Scientist: The target is an FCD domain-containing protein from Streptomyces, possibly just one domain of it.

Target sequence: MAAADAVRRVRRLAEVDPDAHQERLARALAHSAKISLDAGHDLRTALSAVAEAEELYLILAEESRSNIAAYAPYFQTALDLHADILEPLGRTTEAGALRRLRRTGDPTEVRRMILRGR

Starting nanobody: QVQLQESGGGLVQPGGSLRLSCAASGLISIIWSMGWFRQAPGKEREFVAMIRWYVGRTDYADSVKGRFTISRDNGKNTVYLQMDSLKPEDTAVYYCAANLNPLIPFREGQGELSWGQGTQVTVSS

Predicted complex (target, then binder):
Amino acid sequence: MAAADAVRRVRRLAEVDPDAHQERLARALAHSAKISLDAGHDLRTALSAVAEAEELYLILAEESRSNIAAYAPYFQTALDLHADILEPLGRTTEAGALRRLRRTGDPTEVRRMILRGR
Amino acid sequence: QVQLQESGGGLVQPGGSLRLSCAASGLISIIWSMGWFRQAPGKEREFVAMIRWYVGRTDYADSVKGRFTISRDNGKNTVYLQMDSLKPEDTAVYYCAANLNPLIPFREGQGELSWGQGTQVTVSS
């Protein structure tokens, strides 16, 4: 309840000024999704929320080289949460694909690849 | 695996419009972006448009900005490319693509994308 209200409020701010509020939105979404997972309900909404948080963390990481270091760990944590939400929904093949991406992608090595352009 | 099914191509006169569709099936919860590339005869495949799946932000090649609009249908796992004010230089095979690896950029990561079979668009008198 409170987490969903926080997401709604921050989303309105981010729609007006994304640069000022994108990070807050990503954090609120991930937090809301984690709360729903732990409570064992609203999992479809949680799935949407964590996936949006992932995309926002990628957008934030792409804005500068210093942002990659700051946001890659949050992106990786969101991938773990995404997979965890898929499991009780019975979508275990998709969860496995996300865990494979998380495991085989070294955040430091991926970060280096993006920064160097190869 | 993600399967992509394109439709909507055809022959149209200059100044006309077409709407391309691309339906995704399979492992759809791990799609981070979808979009379109095109390839004219004898040319390299080039980026046209992309939409981020959950955030909904879009990106366009300069040559199509203001004329093409990419969108997503909620709940149908389908993206659309509305093409208006078509020109002969838009003639190409249009390919739908999906990005299942969010660490690789859509525009630069063609070898990492999942691809449809393509649909022909011909703009001619």

Colleague: Every structure and binding outcome here is a computational prediction, not a measurement.

Scientist: Numbering each chain sequentially, binder Arg52 in CDR2 lies against target Glu55 and Ile59 and salt-bridges Glu62. Forgive the basic question, but what does p.Arg52Trp do to predicted affinity?

Colleague: It raises it greatly, giving us the current lead. Trp52 gives up the salt bridge but covers target Glu55, Leu58, Ile59 and Glu62. A broad ring probably suits this partly hydrophobic helix face better than a charge does.

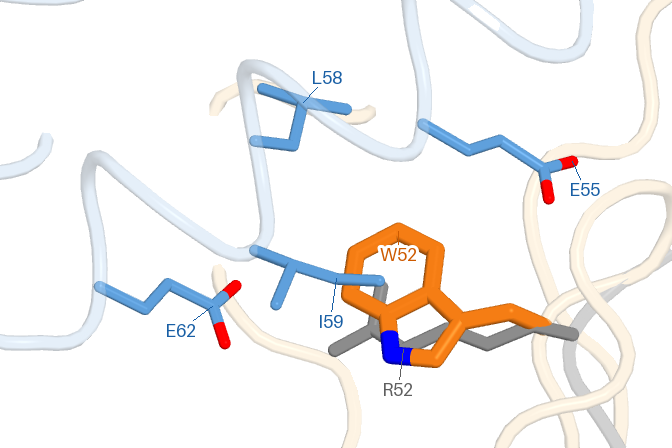
The p.Arg52Trp mutation beside target Glu55, Leu58, Ile59 and Glu62, with the old side chain gray, the new one orange and target residues blue. Dashes in these pictures mark polar contacts in a single prediction; only those that persist from model to model count as bonds in the text.

Scientist: Binder Tyr54 touches target Ser48, Ala51, Glu52 and Glu55, its backbone hydrogen-bonding to Glu55. Is p.Tyr54Arg deleterious to modelled binding?

Colleague: No, it is predicted to be neutral, so the lead stays. Arg54 keeps those contacts except Ser48, while binder Trp53 loses its backbone bond to Glu55. The new charge forms no salt bridge here, which may explain the lack of gain.

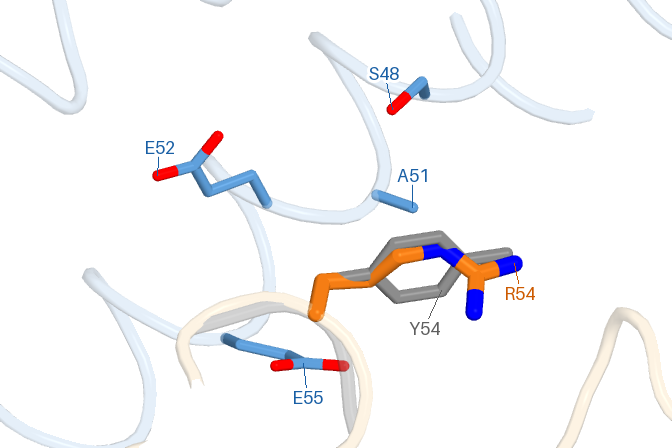
The p.Tyr54Arg mutation beside target Ser48, Ala51, Glu52 and Glu55.

Scientist: Binder Ile30 in CDR1 touches target Leu98. Arg57 in CDR2 hydrogen-bonds to target Gln22 and touches Ile59. Leu103 in CDR3 meets target Leu101, Gly105, Pro107 and Val110. Would p.Ile30Leu, p.Arg57Tyr and p.Leu103Val together change predicted binding?

Colleague: Yes, it is expected to weaken, so they are dropped. Leu30 adds target Ala97 and Tyr57 keeps both partners, but Val103 trades its patch for Met113. That rearrangement or the lost charge at 57 could be responsible.

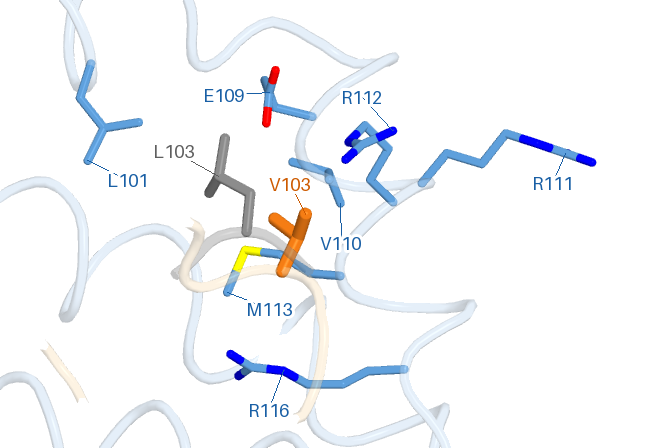
The p.Leu103Val mutation near target Leu101, Val110 and Met113.

Scientist: Binder Val55 rests on target Glu55, Leu56 and Ile59, with a backbone hydrogen bond to Glu55. Is p.Val55Leu likely to harm binding?

Colleague: Yes, the predicted harm is large, and valine stays. Leu55 keeps those contacts and adds target Glu52, while binder Pro105 loses target Glu62. The contacts hardly explain such a drop; perhaps the longer side chain seats the loop less well.

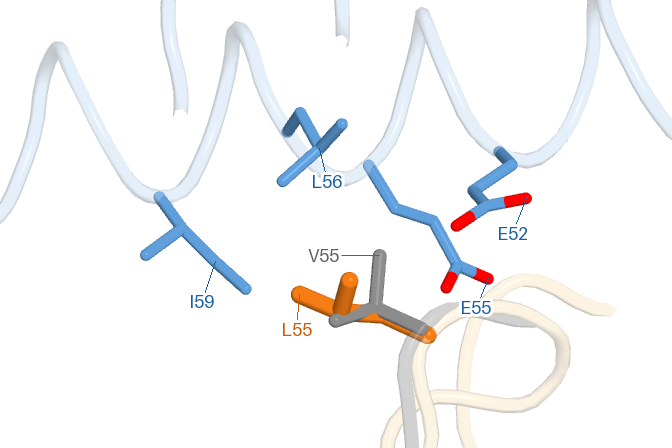
The p.Val55Leu mutation beside target Glu52, Glu55, Leu56 and Ile59.

Scientist: Back to binder Arg57, against target Gln22 and Ile59. Does the p.Arg57Phe variant outperform the current lead in predicted binding?

Colleague: No, it is predicted to underperform badly and is set aside. Phe57 still touches Ile59 but cannot hydrogen-bond to Gln22, and binder Val55 slips off Ile59. This site, near acidic target residues, seems to favor a polar, positive tip.

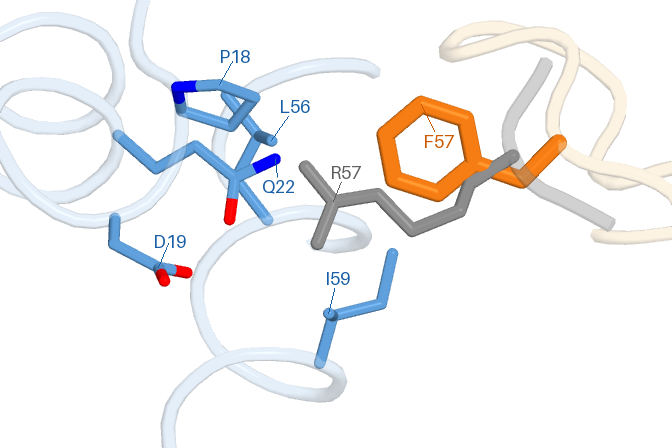
The p.Arg57Phe mutation near target Asp19, Gln22, Leu56 and Ile59.

Scientist: This round combines p.Tyr54Arg, p.Leu103Phe and p.Leu113Asn. Binder Tyr54 lies along target Ser48 to Glu55, Leu103 sits in the patch around target Val110, and Leu113 has no stable partner. What happens to predicted affinity?

Colleague: It rises, and all three enter the current lead. Arg54 now salt-bridges target Glu55. Phe103 touches target Phe75, Gly105 and Val110, with a backbone-to-backbone hydrogen bond to Val110, while Asn113 finds no lasting partner. Arg54 alone was neutral, so the gain presumably involves the other mutations or the combination.

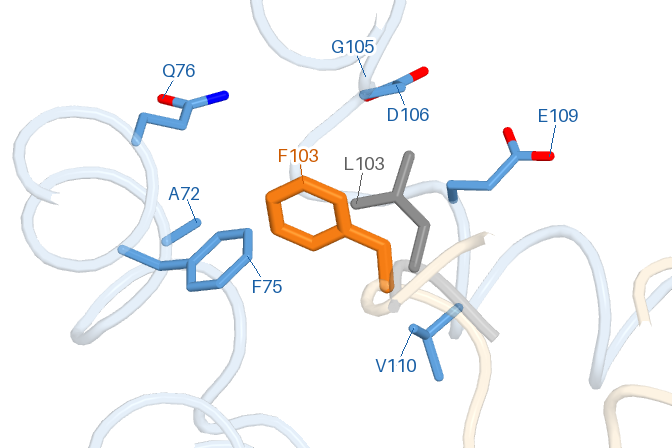
The p.Leu103Phe mutation near target Phe75, Gly105 and Val110.

Scientist: Binder Ile31 in CDR1 only grazes target Glu55. Is p.Ile31Val deleterious in the predictions?

Colleague: No, modelled binding is about the same, and the lead is unchanged. Val31 grazes Glu55 too, so the missing methyl group probably contributed little.

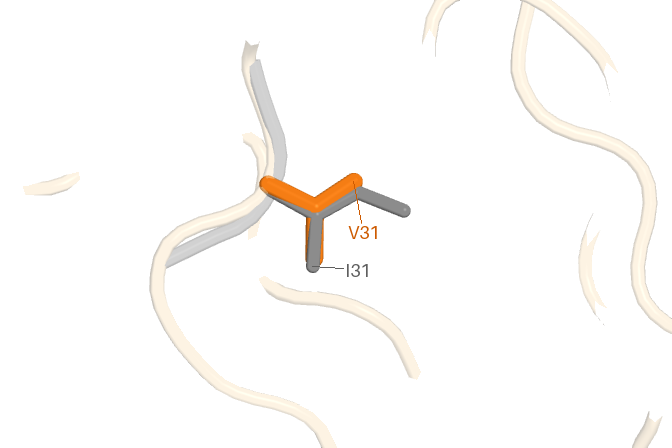
The p.Ile31Val mutation, with no target residue close enough to draw.

Scientist: Binder Leu27 brushes target Thr93 and Glu94, Arg54 pairs with target Glu55, and Arg57 now salt-bridges target Glu63 besides touching Gln22 and Ile59. Would p.Leu27Arg, p.Arg54Lys and p.Arg57Glu alter expected binding?

Colleague: Yes, it is predicted to be far weaker, and none is kept. The variant has no reliable placement on the target, so its contacts cannot be read. Repulsion between binder Glu57 and target Glu63 is plausible, but not isolated.

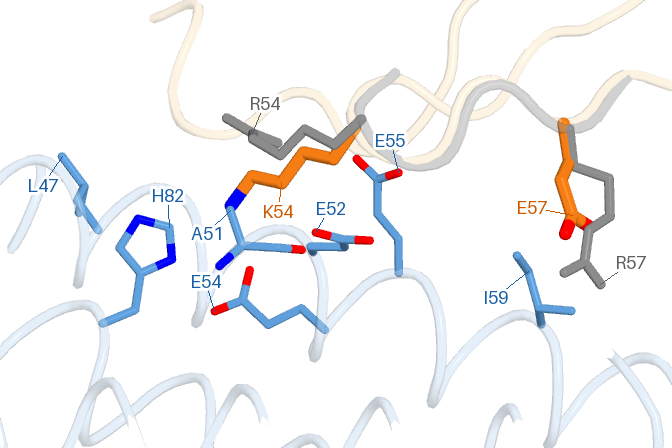
The p.Arg54Lys and p.Arg57Glu mutations, laid onto the earlier design's pose, near target Glu52, Glu55 and Ile59.

Scientist: In CDR3, Phe103 meets target Phe75, Gly105 and Val110, Pro105 touches target Glu62, and Glu108 has no steady partner. Are p.Phe103Leu, p.Pro105Leu and p.Glu108Asp likely to be harmful?

Colleague: Yes, predicted binding falls, so the lead stands. Leu103 touches target Phe75, Leu101 and Val110 without the backbone bond, Leu105 keeps Glu62, and Asp108 remains unpaired. Binder Trp32 also loses its hydrogen bond to target Glu54. Removing proline may loosen the loop, though the mutations cannot be separated.

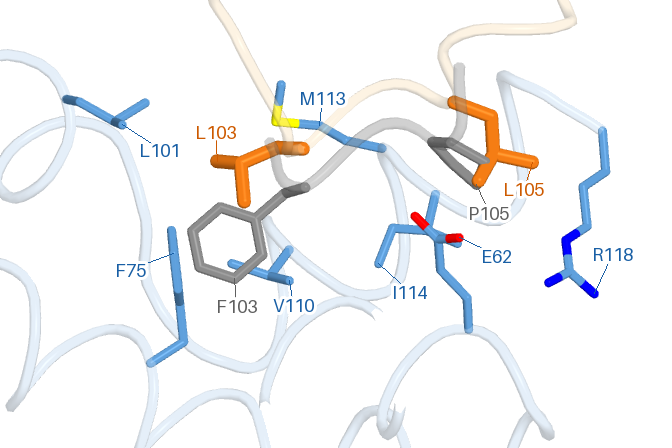
The p.Phe103Leu and p.Pro105Leu mutations near target Glu62, Phe75, Leu101 and Val110.

Scientist: Binder Pro102 nestles against target Leu58, Phe75 and Leu101. Does p.Pro102Ile outperform the current lead in the model?

Colleague: No, it is predicted to bind far worse, and proline stays. Ile102 keeps Leu58 but exchanges Phe75 and Leu101 for target Glu54 and Leu79, and binder Trp53 loses its backbone bond. Proline's compact, rigid ring probably provides a fit that hydrophobicity alone cannot.

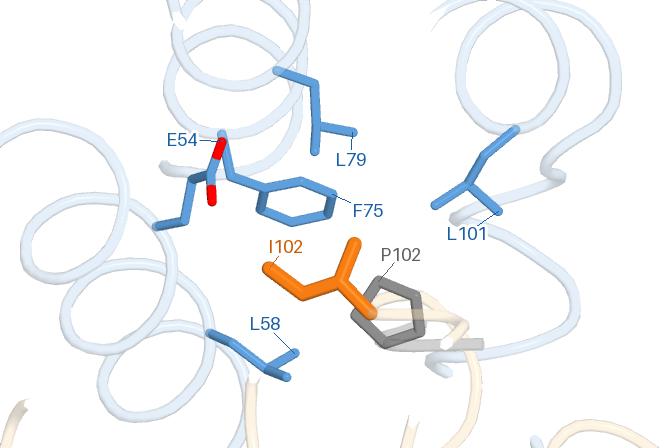
The p.Pro102Ile mutation among target Glu54, Leu58, Phe75, Leu79 and Leu101.

Scientist: Binder Ser29 hydrogen-bonds to target Glu94, Asn101 skims target Leu101, and Glu108 is unengaged. What do p.Ser29Trp, p.Asn101Tyr and p.Glu108Tyr do to computed affinity?

Colleague: They reduce the predicted affinity and are discarded. Trp29 lies on target Glu94, Ala97 and Leu98 without the hydrogen bond, and neither tyrosine settles on the target. The binder shifts, gaining some contacts, but its Trp32 loses target Glu54, Glu55 and Leu79. The added bulk may displace that anchor.

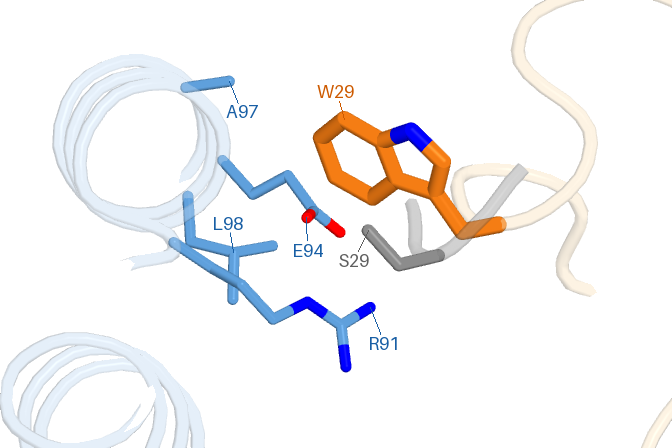
The p.Ser29Trp mutation near target Arg91, Glu94, Ala97 and Leu98.

Scientist: Binder Val55 touches target Leu56 and Ile59, Arg57 engages target Gln22, Ile59 and Glu63, and Phe103 meets target Phe75 and Val110. Are p.Val55Thr, p.Arg57Tyr and p.Phe103Tyr deleterious to predicted binding?

Colleague: Yes, severely so in the model, and the lead holds. Thr55 adds a hydrogen bond to target Glu55 but leaves Ile59. Tyr57 keeps Gln22 but loses the salt bridge, and Tyr103 bonds to target Leu101's backbone. Binder Trp32 loses target Glu54, Glu55 and Leu98. The new hydrogen bonds apparently cannot offset the losses.

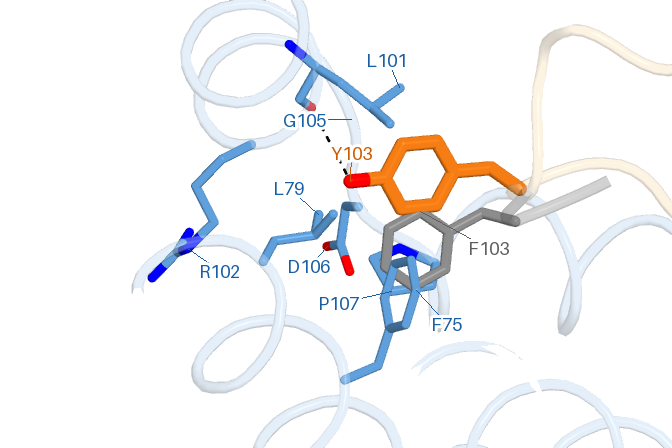
The p.Phe103Tyr mutation near target Phe75, Leu101, Gly105 and Pro107.

Scientist: Binder Phe103 has those contacts with target Phe75, Gly105 and Val110. Would p.Phe103Ala alone leave modelled binding any different?

Colleague: No, essentially no different in the prediction, and the lead keeps phenylalanine. Ala103 merely brushes target Arg112, so the contacts do not explain this. The ring appears dispensable, which cautions against crediting it for the earlier gain.

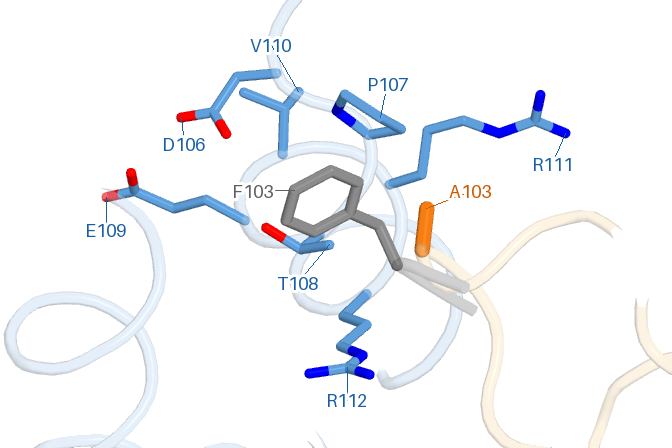
The p.Phe103Ala mutation near target Pro107, Val110 and Arg112.

Scientist: Are p.Arg57Val, p.Asn101Ser and p.Phe103Val likely to harm binding? Binder Arg57 reaches target Gln22, Ile59 and Glu63, Asn101 skims target Leu101, and Phe103 lies by target Phe75 and Val110.

Colleague: Yes, a large loss is predicted, so none carries forward. Val57 keeps only Ile59, Ser101 has no stable contact, and Val103 touches target Val110 and Met113. Since alanine is tolerated at 103 and phenylalanine alone hurts at 57, losing Arg57 is the likeliest cause, though unproven.

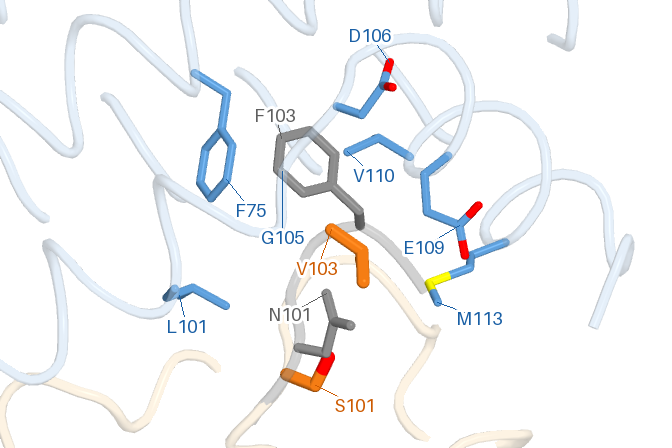
The p.Phe103Val and p.Asn101Ser mutations near target Phe75, Leu101, Val110 and Met113.

Scientist: Binder Trp52 covers target Glu55, Leu58, Ile59 and Glu62, Trp53 bonds to Glu55 through its backbone, and Arg54 salt-bridges it. Does a variant with p.Trp52Tyr, p.Trp53Arg and p.Arg54Tyr outperform the current lead in the predictions?

Colleague: No, it is expected to bind far more weakly and is dropped. Tyr52 misses Leu58 and Glu62, Arg53 keeps the backbone bond, and Tyr54 lacks the salt bridge. Reduced coverage at 52 would fit the first round, though it is not isolated here.

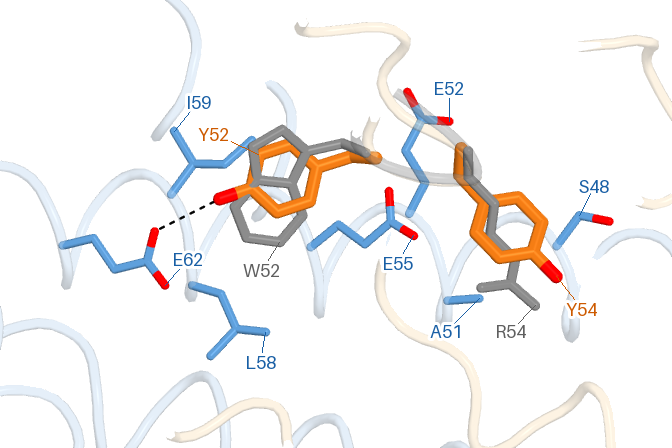
The p.Arg54Tyr and p.Trp52Tyr mutations along target Glu52, Glu55, Leu58, Ile59 and Glu62.

Scientist: Binder Trp53 has that backbone bond to target Glu55, while Glu108 and Glu112 lack steady partners. What do p.Trp53Arg, p.Glu108Asp and p.Glu112Tyr do to predicted affinity?

Colleague: They raise it, and this becomes the current lead. Arg53 only grazes Glu55, Asp108 salt-bridges target Arg118, and Tyr112 brushes target Met113 and Ile114. Binder Ile30, Phe103 and Ile104 gain target Ala97, Pro107 and Val110, respectively. CDR3 may sit better, but Arg53 and Asp108 each also appear in a weaker variant, so no single mutation earns the credit.

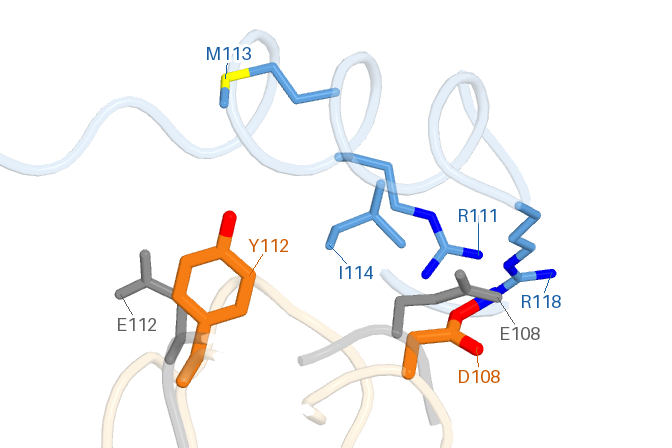
The p.Glu108Asp and p.Glu112Tyr mutations near target Met113, Ile114 and Arg118.

Scientist: Which design is best overall?

Colleague: That one, with a confidently modelled interface and far better predicted binding than the start. It carries p.Arg52Trp, p.Trp53Arg, p.Tyr54Arg, p.Leu103Phe, p.Glu108Asp, p.Glu112Tyr and p.Leu113Asn.

Final nanobody: QVQLQESGGGLVQPGGSLRLSCAASGLISIIWSMGWFRQAPGKEREFVAMIWRRVGRTDYADSVKGRFTISRDNGKNTVYLQMDSLKPEDTAVYYCAANLNPFIPFRDGQGYNSWGQGTQVTVSS

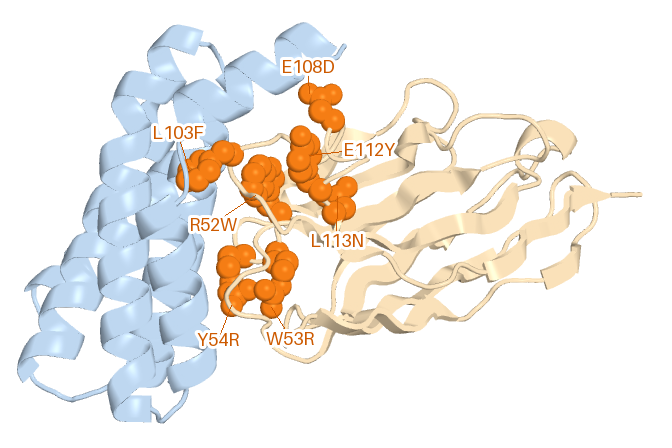
The whole final complex, with the target pale blue, the binder pale orange and side chains that differ from the start as orange spheres.

Scientist: What does this target want from a binder?

Colleague: The predictions favor a CDR2 fitted to the target helix bearing Glu55, Leu58, Ile59 and Glu62. That means a broad tryptophan at binder position 52, a compact valine at 55, backbone hydrogen bonds from 54 and 55 to Glu55, and arginine at 57 reaching target Gln22.

They also favor binder Pro102 against target Leu58, Phe75 and Leu101. Binder Trp32, never mutated, shares that hydrophobic patch and hydrogen-bonds to target Glu54, while small, polar Ser29 bonds to target Glu94. Positions 31, 54 and 103 tolerate some change, and an acid at 108 can pair with target Arg118.

The predictions argue against lengthening Val55, replacing Arg57 or Pro102, and combinations that disturb Trp32. Extra contacts alone do not ensure better predicted binding.